# Exploring side-chain replacements in a minibinder against a heme-binding protein

The target is a heme-binding protein from Actinomycetota.

Target sequence: MFTGVNQDICSQAWEILVPAIKKAAELEILNGLVGSVVVIDPNSETGETLFTGHVGEHDPKFAQWATAKAAVTLRTGLDSVQVRQDFPHLYMEGDIKWPGAVIRDGLVVAFSGVQGEFDEMISEWMISAIRGISRDLMLRPGGAAEQDGPFLTS

Starting binder sequence: NNLNKMGEKPTEENFEESLDEFEEMFKDLLEEYREEVGTDELDEETIDKVEMAFIAQLSSEYPYMPDNIAPRALEYVTDKFLN

In silico complex, binder last:
């Protein structure tokens, strides 16, 4: 059943991105090859994590920090950089205030591991890849759009 | 806190200049959590909370610190005060 976004879609998107992230590190655009991505489940009322991915040397702190960034974005409806630049009154005690979380069309993704502007870039790449794969599964021949019945069965 | 810390990206020299501030921040957080739990002996769960609070404060004081530099600051203070 097609639900729009699931772990398999996120995993495929991440696998596509890992080589691009490695290349950006090789080009010294990134200041290292390390970090974690989290995707918030758009179907979760409580903002549970749908997917976590890693690149480079594993350190569980980066997923923890990406999750904390995503929590700010989920609460505010704003990218982490927007809260920092224009809406700092929305911060609460304990919030991580570094960039790297984005929200696009209800999908919240965050990355932590490198410079903030490139954490943000990786999160945007992930959202774009997820949307592209989800759209393809909907519209390809024999895909969800061609099936009789609702896109969602509930 | 001076303007250099707010707008400055960490370098190796910048990192070394900030060690005293990292120490002060971590020490203050340790004392706060010791008072909250009523003992000087902190369990692993409380230590994790202190570490997360340190990262949150670091993100306020060093807005342009790359995320992969923060583990160095955390390791420095945990080695110094939790050994």
């Amino acid at each position: 059943m097609f639900t729009g976004v699931n772990q398999d879609i996120c995993s495929q998107a991440w696998e596509i991105l890992v080589p691009a992230i490695k290349k950006a590190a090789e080009l010294e655009i990134l200041n290292g090859l390390v970090g974690s991505v989290v995707v918030i489940d758009p179907n979760s009322e409580t903002g549970e994590t749908l997917f976590t991915g890693h690149v480079g040397e594993h350190d569980p702190k980066f997923a923890q920090w990406a999750t904390a960034k995503a929590a700010v974005t989920l609460r505010t409806g704003l990218d982490s950089v927007q809260v920092r630049q224009d809406f700092p009154h929305l911060y609460m005690e304990g919030d991580i205030k570094w960039p790297g979380a984005v929200i696009r069309d209800g999908l919240v993704v965050a990355f932590s591991g490198v410079q903030g502007e490139f954490d943000e870039m990786i999160s945007e790449w992930m959202i774009s890849a997820i949307r592209g794969i989800s759209r393809d599964l909907m519209l390809r021949p024999g895909g969800a759009a061609e099936q009789d019945g609702p896109f969602l069965t509930s | 806190n001076n303007l250099n810390k707010m707008g400055e990206k960490p370098t190796e020299e910048n990192f070394e200049e900030s060690l005293d501030e990292f120490e002060e921040m971590f020490k203050d957080l340790l004392e706060e959590y010791r008072e909250e739990v009523g003992t000087d002996e902190l369990d692993e769960e409380t230590i994790d909370k202190v570490e997360m609070a340190f990262i949150a404060q670091l993100s306020s004081e060093y807005p342009y610190m790359p995320d992969n530099i923060a583990p160095r600051a955390l390791e420095y203070v945990t080695d110094k005060f939790l050994n």

All structures and effects described here are computed predictions, and none has been confirmed by experiment.

## Round 1: Ala56His + Met65Trp

With Ala56His + Met65Trp, the binder is predicted to hold the target far more loosely than the starting design, our initial reference. In helix 2, His56 keeps alanine's contact with target Gly94 and adds a hydrogen bond to the backbone of target Asp95. In the following loop, Met65 rests against target Trp98, whereas its tryptophan replacement only grazes it. The lost packing may outweigh the new bond, though the two replacements cannot be judged separately.

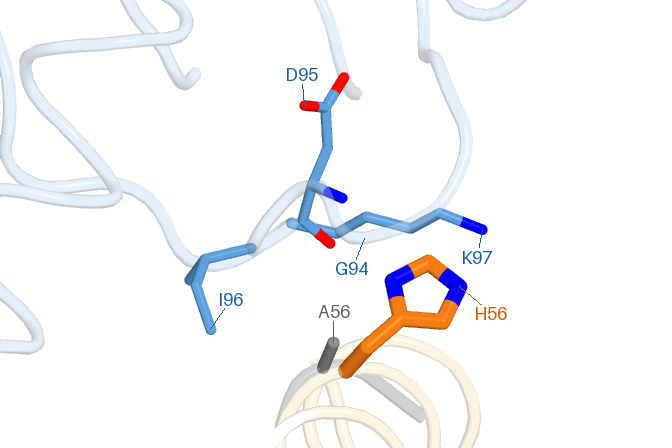
Ala56His beside target Gly94 and Asp95, with the old side chain gray, the new one orange and target residues blue. These views use one predicted model apiece and draw its polar contacts as dashes; a bond that most other predictions lack is treated as absent in the text.

## Round 2: Glu61Arg + Pro66Ser

Glu61Arg + Pro66Ser has essentially no effect on predicted binding. Binder position 61, in helix 2, makes no lasting target contact with either charge. In the loop, Ser66 trades proline's packing against target Gln115 for a hydrogen bond to target Asn31, plausibly an even exchange. Neither replacement is carried forward.

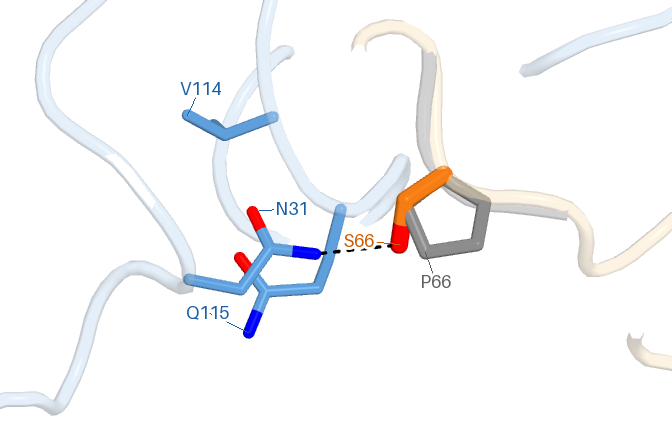
Pro66Ser with target Asn31, Val114 and Gln115.

## Round 3: Leu58Phe + Asp67Glu + Asn68His

This variant is predicted to be strongly affinity-lowering. Phe58 still touches target Trp98. In helix 3, Glu67 keeps the salt bridge to target Lys69 but loses aspartate's hydrogen bonds to the backbone of target Gly113 and Val114. His68 still bonds to target Asn31 but lets go of target Val34 and Gly113. Preserving charge is not enough here, perhaps because larger side chains hold the two backbones apart.

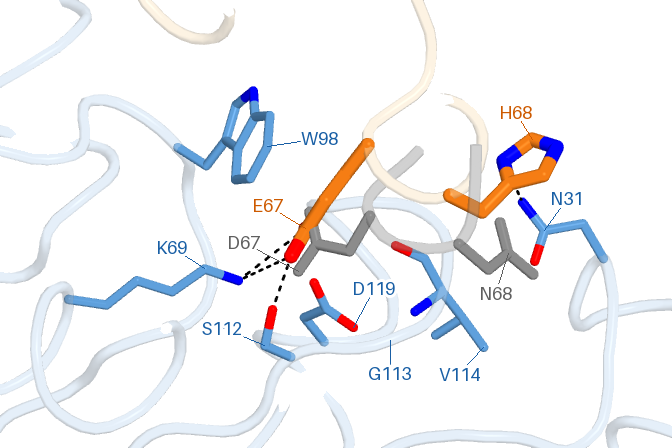
Asp67Glu + Asn68His with target Asn31, Lys69, Gly113 and Val114.

## Round 4: Ser60Tyr + Pro63Leu

A binder carrying Ser60Tyr + Pro63Leu is expected to bind much more loosely. In the reference, Ser60 in helix 2 lies against target Lys97, and loop residue Pro63 against target Arg84. The variant cannot be placed reliably, so its contacts offer no explanation. Added bulk and a more flexible loop are both possible causes.

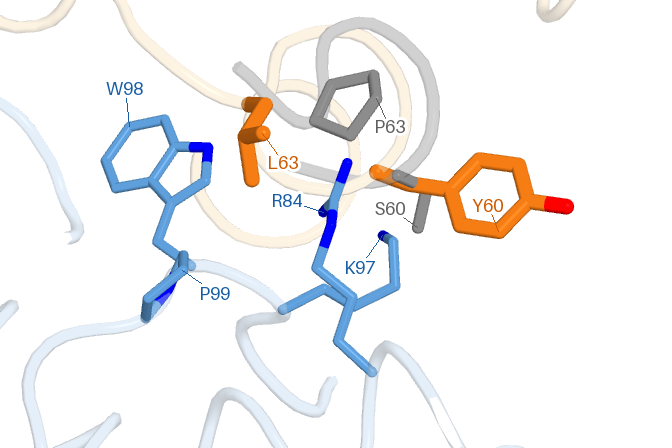
Ser60Tyr + Pro63Leu near target Arg84 and Lys97.

## Round 5: Lys9Tyr + Asp67Gly + Ala70Met

Together these replacements sharply weaken predicted binding, leaving no trustworthy model of the complex. Binder Lys9 has no stable target contact to lose, but Gly67 removes the carboxylate that engages target Lys69 and Ser112. Met70 puts a long side chain where alanine fits against target Trp65 and Trp98, which could cause crowding.

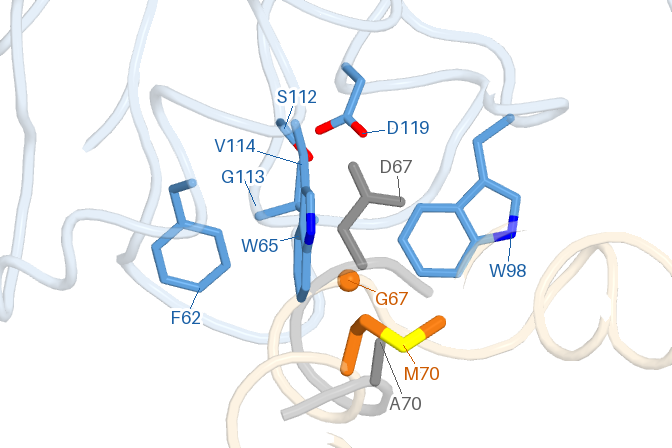
Asp67Gly + Ala70Met with target Trp65, Trp98 and Ser112.

## Round 6: Ala56Thr + Asn68Trp

Variant Ala56Thr + Asn68Trp is modelled as greatly lowering affinity. Thr56 touches target Gly94 just as alanine does. Trp68 merely leans on target Asn31, whereas asparagine hydrogen-bonds to it, contacts target Val34 and pairs backbone to backbone with target Gly113. This polar target site seems to suit a compact amide better than a large ring.

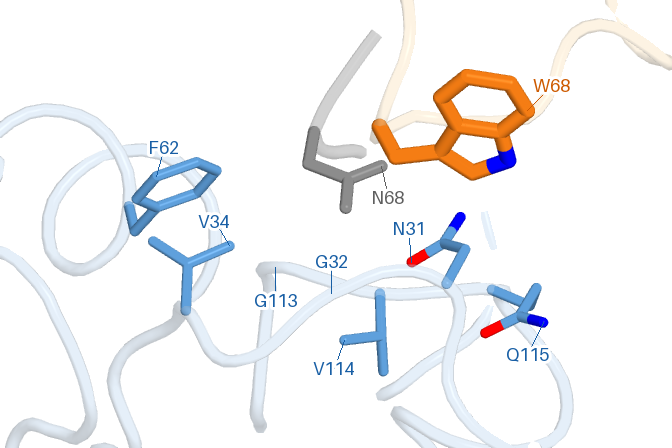
Asn68Trp with target Asn31, Val34 and Gly113.

## Round 7: Met52Val + Ser59Leu

With Met52Val + Ser59Leu in helix 2, predicted binding is far looser, and the binder's placement is uncertain. Reference Met52 reaches target Gln64 and Trp65, which a shorter valine may not do. Binder Ser59 nestles against target Ile96, Lys97 and Trp98 and hydrogen-bonds to the Lys97 backbone. Leucine needs more room and has no hydroxyl for that bond.

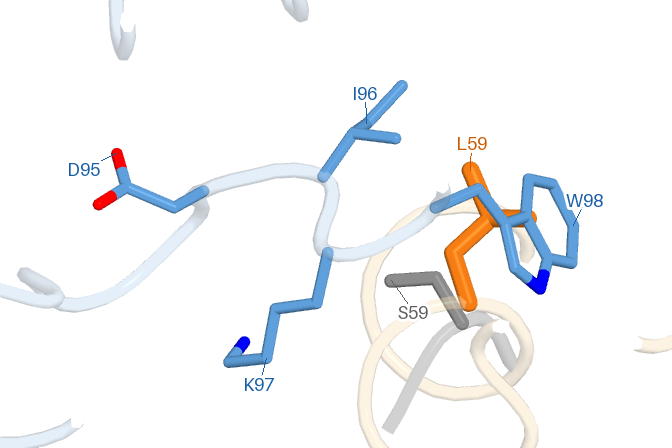
Ser59Leu, overlaid on the reference pose, with target Ile96, Lys97 and Trp98.

## Round 8: Leu58Asp + Ala70Ser + Pro71Val

This combination greatly weakens computed binding. In helix 3, Ser70 keeps alanine's contacts, and Val71 adds target Lys61 to proline's partners, target Phe62 and Trp65. However, Asp58 almost loses leucine's contact with target Trp98, and binder Met65 also comes away from that ring. A short, charged side chain is probably poor cover for an aromatic surface.

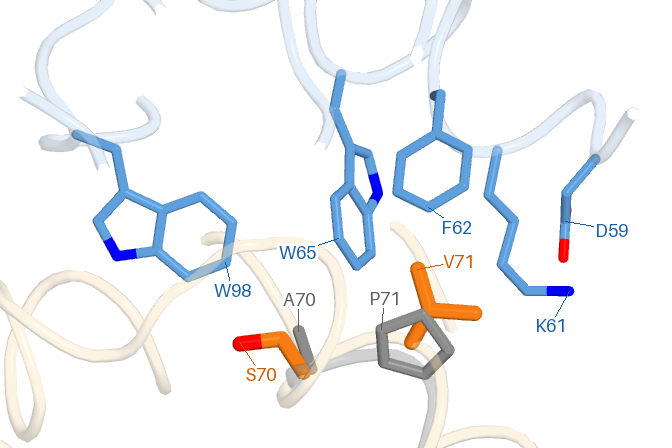
Ala70Ser + Pro71Val with target Lys61, Phe62, Trp65 and Trp98.

## Round 9: Asn68Phe + Ala70Asp

The prediction marks Asn68Phe + Ala70Asp as strongly affinity-lowering, with no dependable binding arrangement. Phenylalanine cannot reproduce the hydrogen bond from binder Asn68 to target Asn31. Asp70 brings a charge to where alanine meets target Trp65 and Trp98, and stripping water from it there would likely be costly.

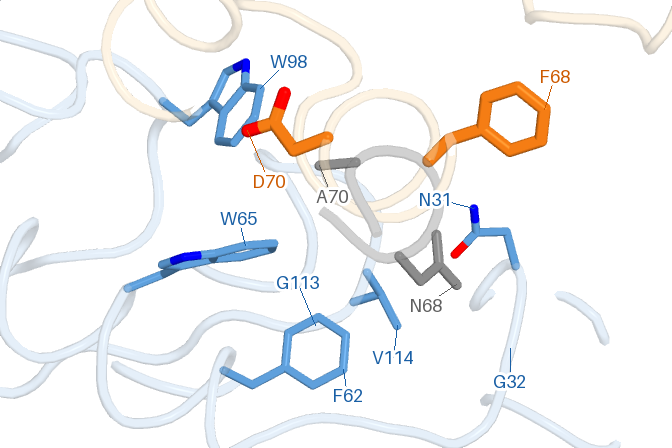
Asn68Phe + Ala70Asp, overlaid on the reference pose, with target Asn31, Trp65 and Trp98.

## Round 10: Tyr62Pro + Pro63Leu + Asp67Thr

This binder is predicted to grip the target far more loosely. Pro62 loses tyrosine's backbone hydrogen bond to target Trp98, and Leu63 loses proline's contact with target Arg84. Thr67 bonds to the backbone of target Gly113 and Val114 but gives up target Lys69 and Ser112. New contacts appear, including a salt bridge from binder Glu61 to target Arg84, but apparently do not compensate.

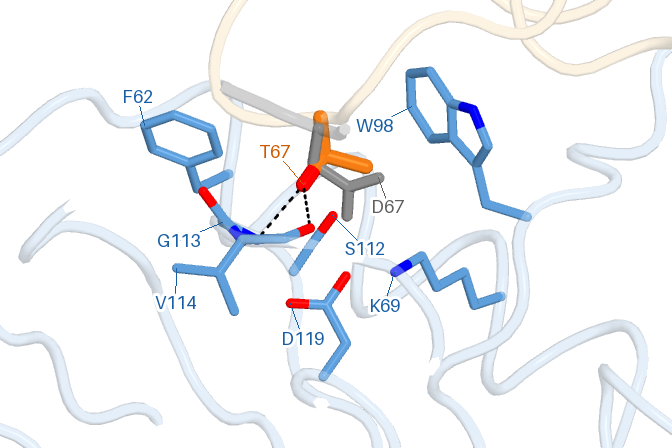
Asp67Thr with target Lys69, Ser112, Gly113 and Val114.

## Round 11: Pro66Ser + Asp67Arg

Pro66Ser + Asp67Arg severely weakens predicted binding, and the complex cannot be modelled with confidence. Since Ser66 is tolerated in round 2, suspicion falls on Arg67. It puts a long, positive side chain where aspartate pairs with the positive target Lys69.

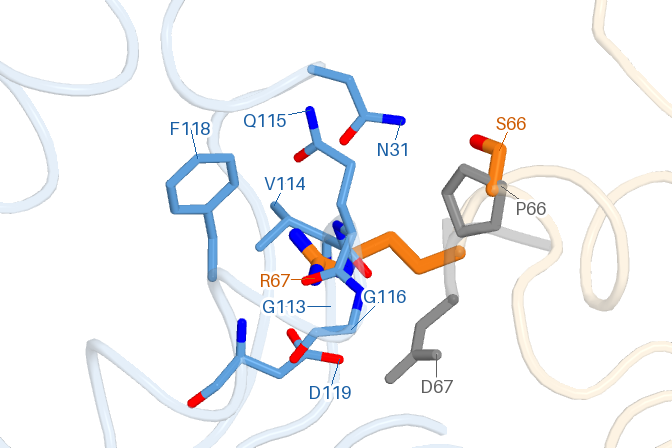
Pro66Ser + Asp67Arg, overlaid on the reference pose, with target Asn31, Gly113 and Asp119.

## Round 12: Ile55Trp + Ala56Leu + Asp67Leu

This variant is computed to have much lower affinity, and its contacts are unresolved. In the reference, Ile55 fits against target Trp65, Ile96 and Trp98, and Ala56 against target Gly94. Enlarging both may overfill that face of helix 2, while Leu67 can make none of aspartate's side-chain bonds.

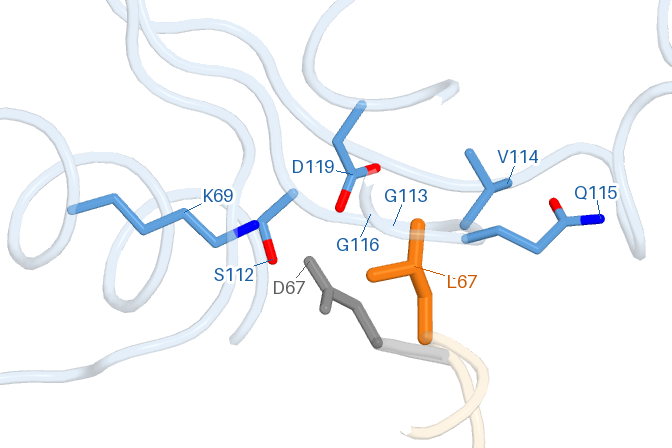
Asp67Leu, overlaid on the reference pose, with target Lys69, Ser112 and Gly113.

## Round 13: Ile55Trp + Ser59Ile

With Ile55Trp + Ser59Ile, the binder is expected to attach far more loosely, and no reliable placement emerges. The original residues sit one helical turn apart, both touching target Ile96 and Trp98. Extra hydrophobic bulk may have nowhere to go, and Ile59 cannot supply serine's hydrogen bond to the target Lys97 backbone.

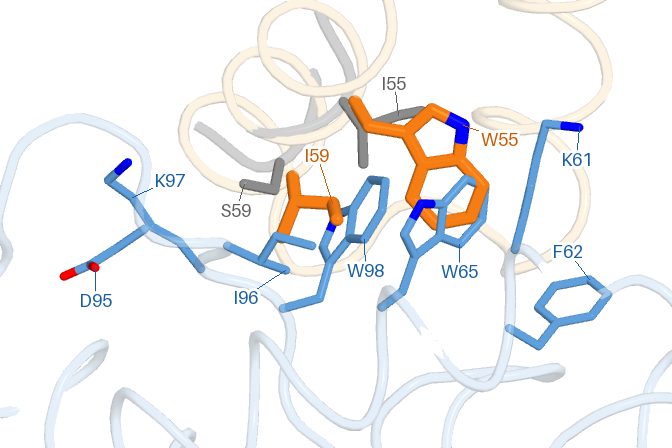
Ile55Trp + Ser59Ile, overlaid on the reference pose, with target Trp65, Ile96 and Trp98.

## Round 14: Ser59Asn + Pro66Val

Ser59Asn + Pro66Val greatly weakens modelled binding and leaves the geometry in doubt. Asparagine is polar but may be too large for serine's place beside the target Lys97 backbone. Val66 also removes the rigid proline ring that meets target Gln115, so either replacement could contribute.

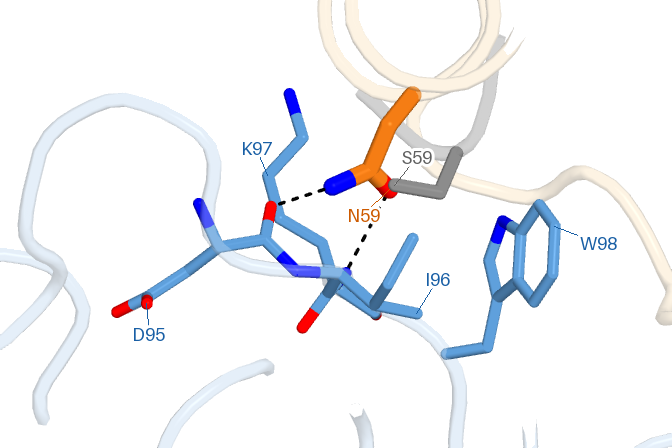
Ser59Asn with target Ile96, Lys97 and Trp98.

## Round 15: Asn14Asp + Asp48Asn + Ser60Glu

This variant is predicted to be affinity-enhancing. Binder positions 14 and 48, in helices 1 and 2, have no persistent target contact before or after. Glu60 keeps serine's packing against target Lys97 and adds a salt bridge to it. That charge pairing is the most visible explanation, although it is not tested alone. All three replacements enter the new reference.

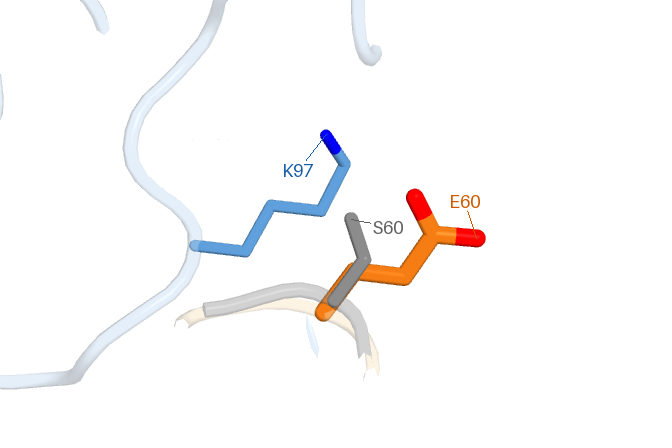
Ser60Glu beside target Lys97.

## Round 16: Asp67Leu + Asn68Leu

Adding Asp67Leu + Asn68Leu gives far looser predicted binding than the updated reference, with no credible docked structure. The original side chains form polar bonds with target Asn31, Lys69, Ser112 and Gly113. Leucine roughly resembles them in shape but lacks their polar atoms, suggesting that filling this space is not sufficient.

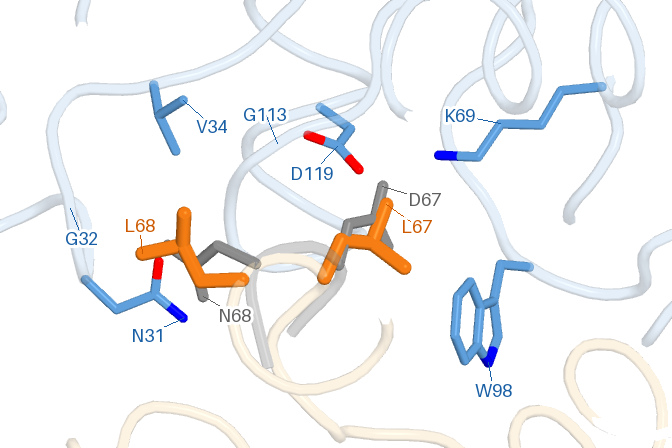
Asp67Leu + Asn68Leu with target Asn31, Lys69 and Gly113.

## Round 17: Ile55Tyr + Ser59Gly + Pro66Val

These replacements sharply weaken predicted binding, and the binder shifts on the target. Tyr55 keeps isoleucine's partners and adds a hydrogen bond to target Trp98, while Gly59 loses serine's bond to target Lys97. Val66 meets target Trp98 in place of target Asn31 and Gln115. Despite gains elsewhere, binder Ala56, Leu58 and Tyr62 lose their contacts, so the shift may cost more than it brings.

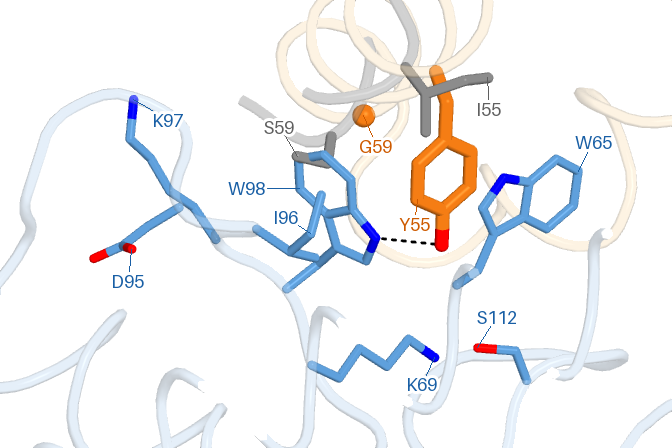
Ile55Tyr + Ser59Gly with target Trp65, Ile96, Lys97 and Trp98.

## Round 18: Lys9Tyr + Pro71Leu

Variant Lys9Tyr + Pro71Leu is modelled as raising affinity. Where loop residue Lys9 makes no lasting contact, Tyr9 hydrogen-bonds to the backbone of target Leu30 and lies against target Asn31. In helix 3, Leu71 retains proline's contacts with target Phe62 and Trp65 and extends to target Asp59 and Lys61. Binder Glu51 also gains a salt bridge to target Lys61.

Tyrosine's wider reach and leucine's fuller cover of an aromatic patch may both help. Lys9Tyr also appears in round 5, which suggests that its companions cause the loss there. Both replacements join the reference.

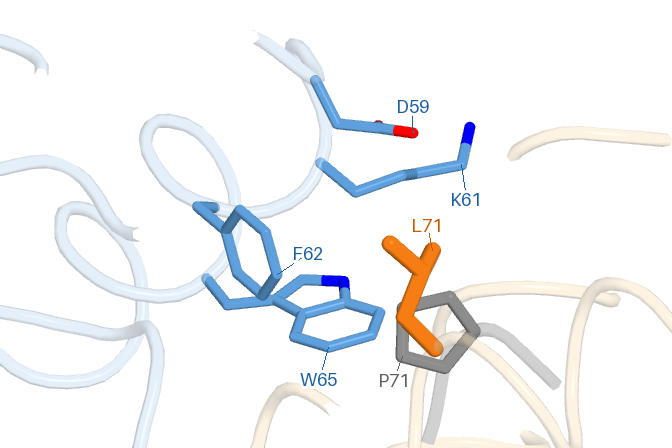
Pro71Leu with target Asp59, Lys61, Phe62 and Trp65.

## Round 19: Ser59Gln + Pro66Glu

With Ser59Gln + Pro66Glu, the binder is predicted to bind much more loosely than the reference, and its position cannot be trusted. Glutamine may be too long to reproduce serine's bond to the target Lys97 backbone. Glu66 introduces charge and flexibility where proline rests on target Asn31 and Gln115. Neither is kept.

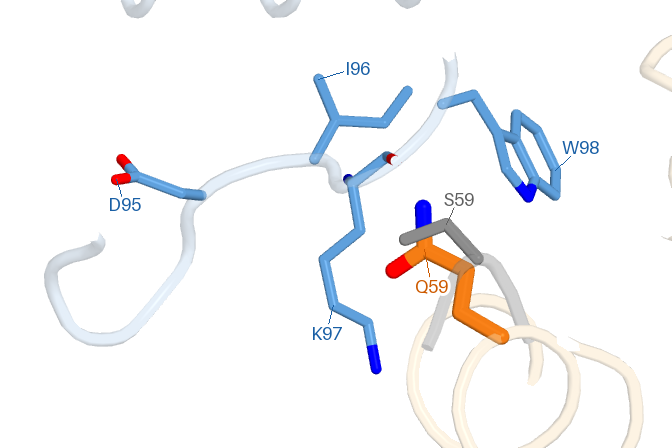
Ser59Gln with target Ile96, Lys97 and Trp98.

## The resulting design

The best design comes from round 18 and carries Lys9Tyr + Asn14Asp + Asp48Asn + Ser60Glu + Pro71Leu. Its interface is modelled with confidence, and its predicted binding is far better than that of the starting design.

Final binder sequence: NNLNKMGEYPTEEDFEESLDEFEEMFKDLLEEYREEVGTDELDEETINKVEMAFIAQLSEEYPYMPDNIALRALEYVTDKFLN

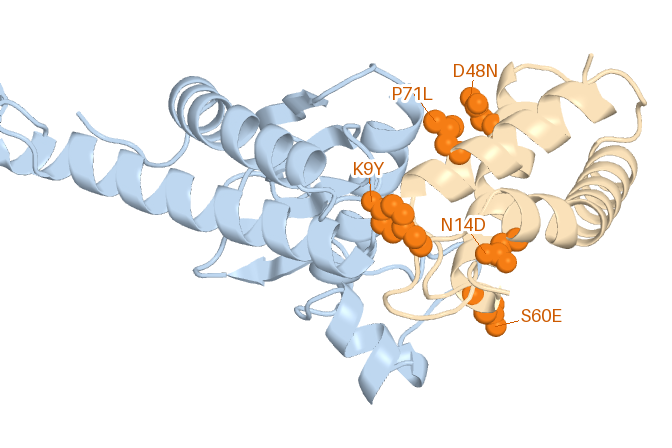
The whole final complex, with the target pale blue, the binder pale orange and side chains that differ from the start as orange spheres.

## What this target wants from a binder

The predictions favor nonpolar cover for target Trp65 and Trp98, supplied by binder Met52, Ile55, Leu58, Met65, Ala70 and Leu71. They also favor short polar residues against the target backbone: binder Ser59 at target Lys97, and binder Asp67 and Asn68 around target Gly113, where the aspartate also pairs with target Lys69. Every variant that alters one of these three fares much worse, though always alongside other replacements.

Predicted gains come with that core intact and contacts added around it: an acidic residue at binder position 60 for target Lys97, tyrosine at 9 for target Leu30 and Asn31, and leucine at 71 for the patch around target Phe62. Their individual contributions remain unseparated.

The predictions argue against resizing binder Ser59, changing the length or charge of Asp67, placing large rings at binder positions 55 or 68, and introducing charge at 58 or 70 against the target's tryptophans.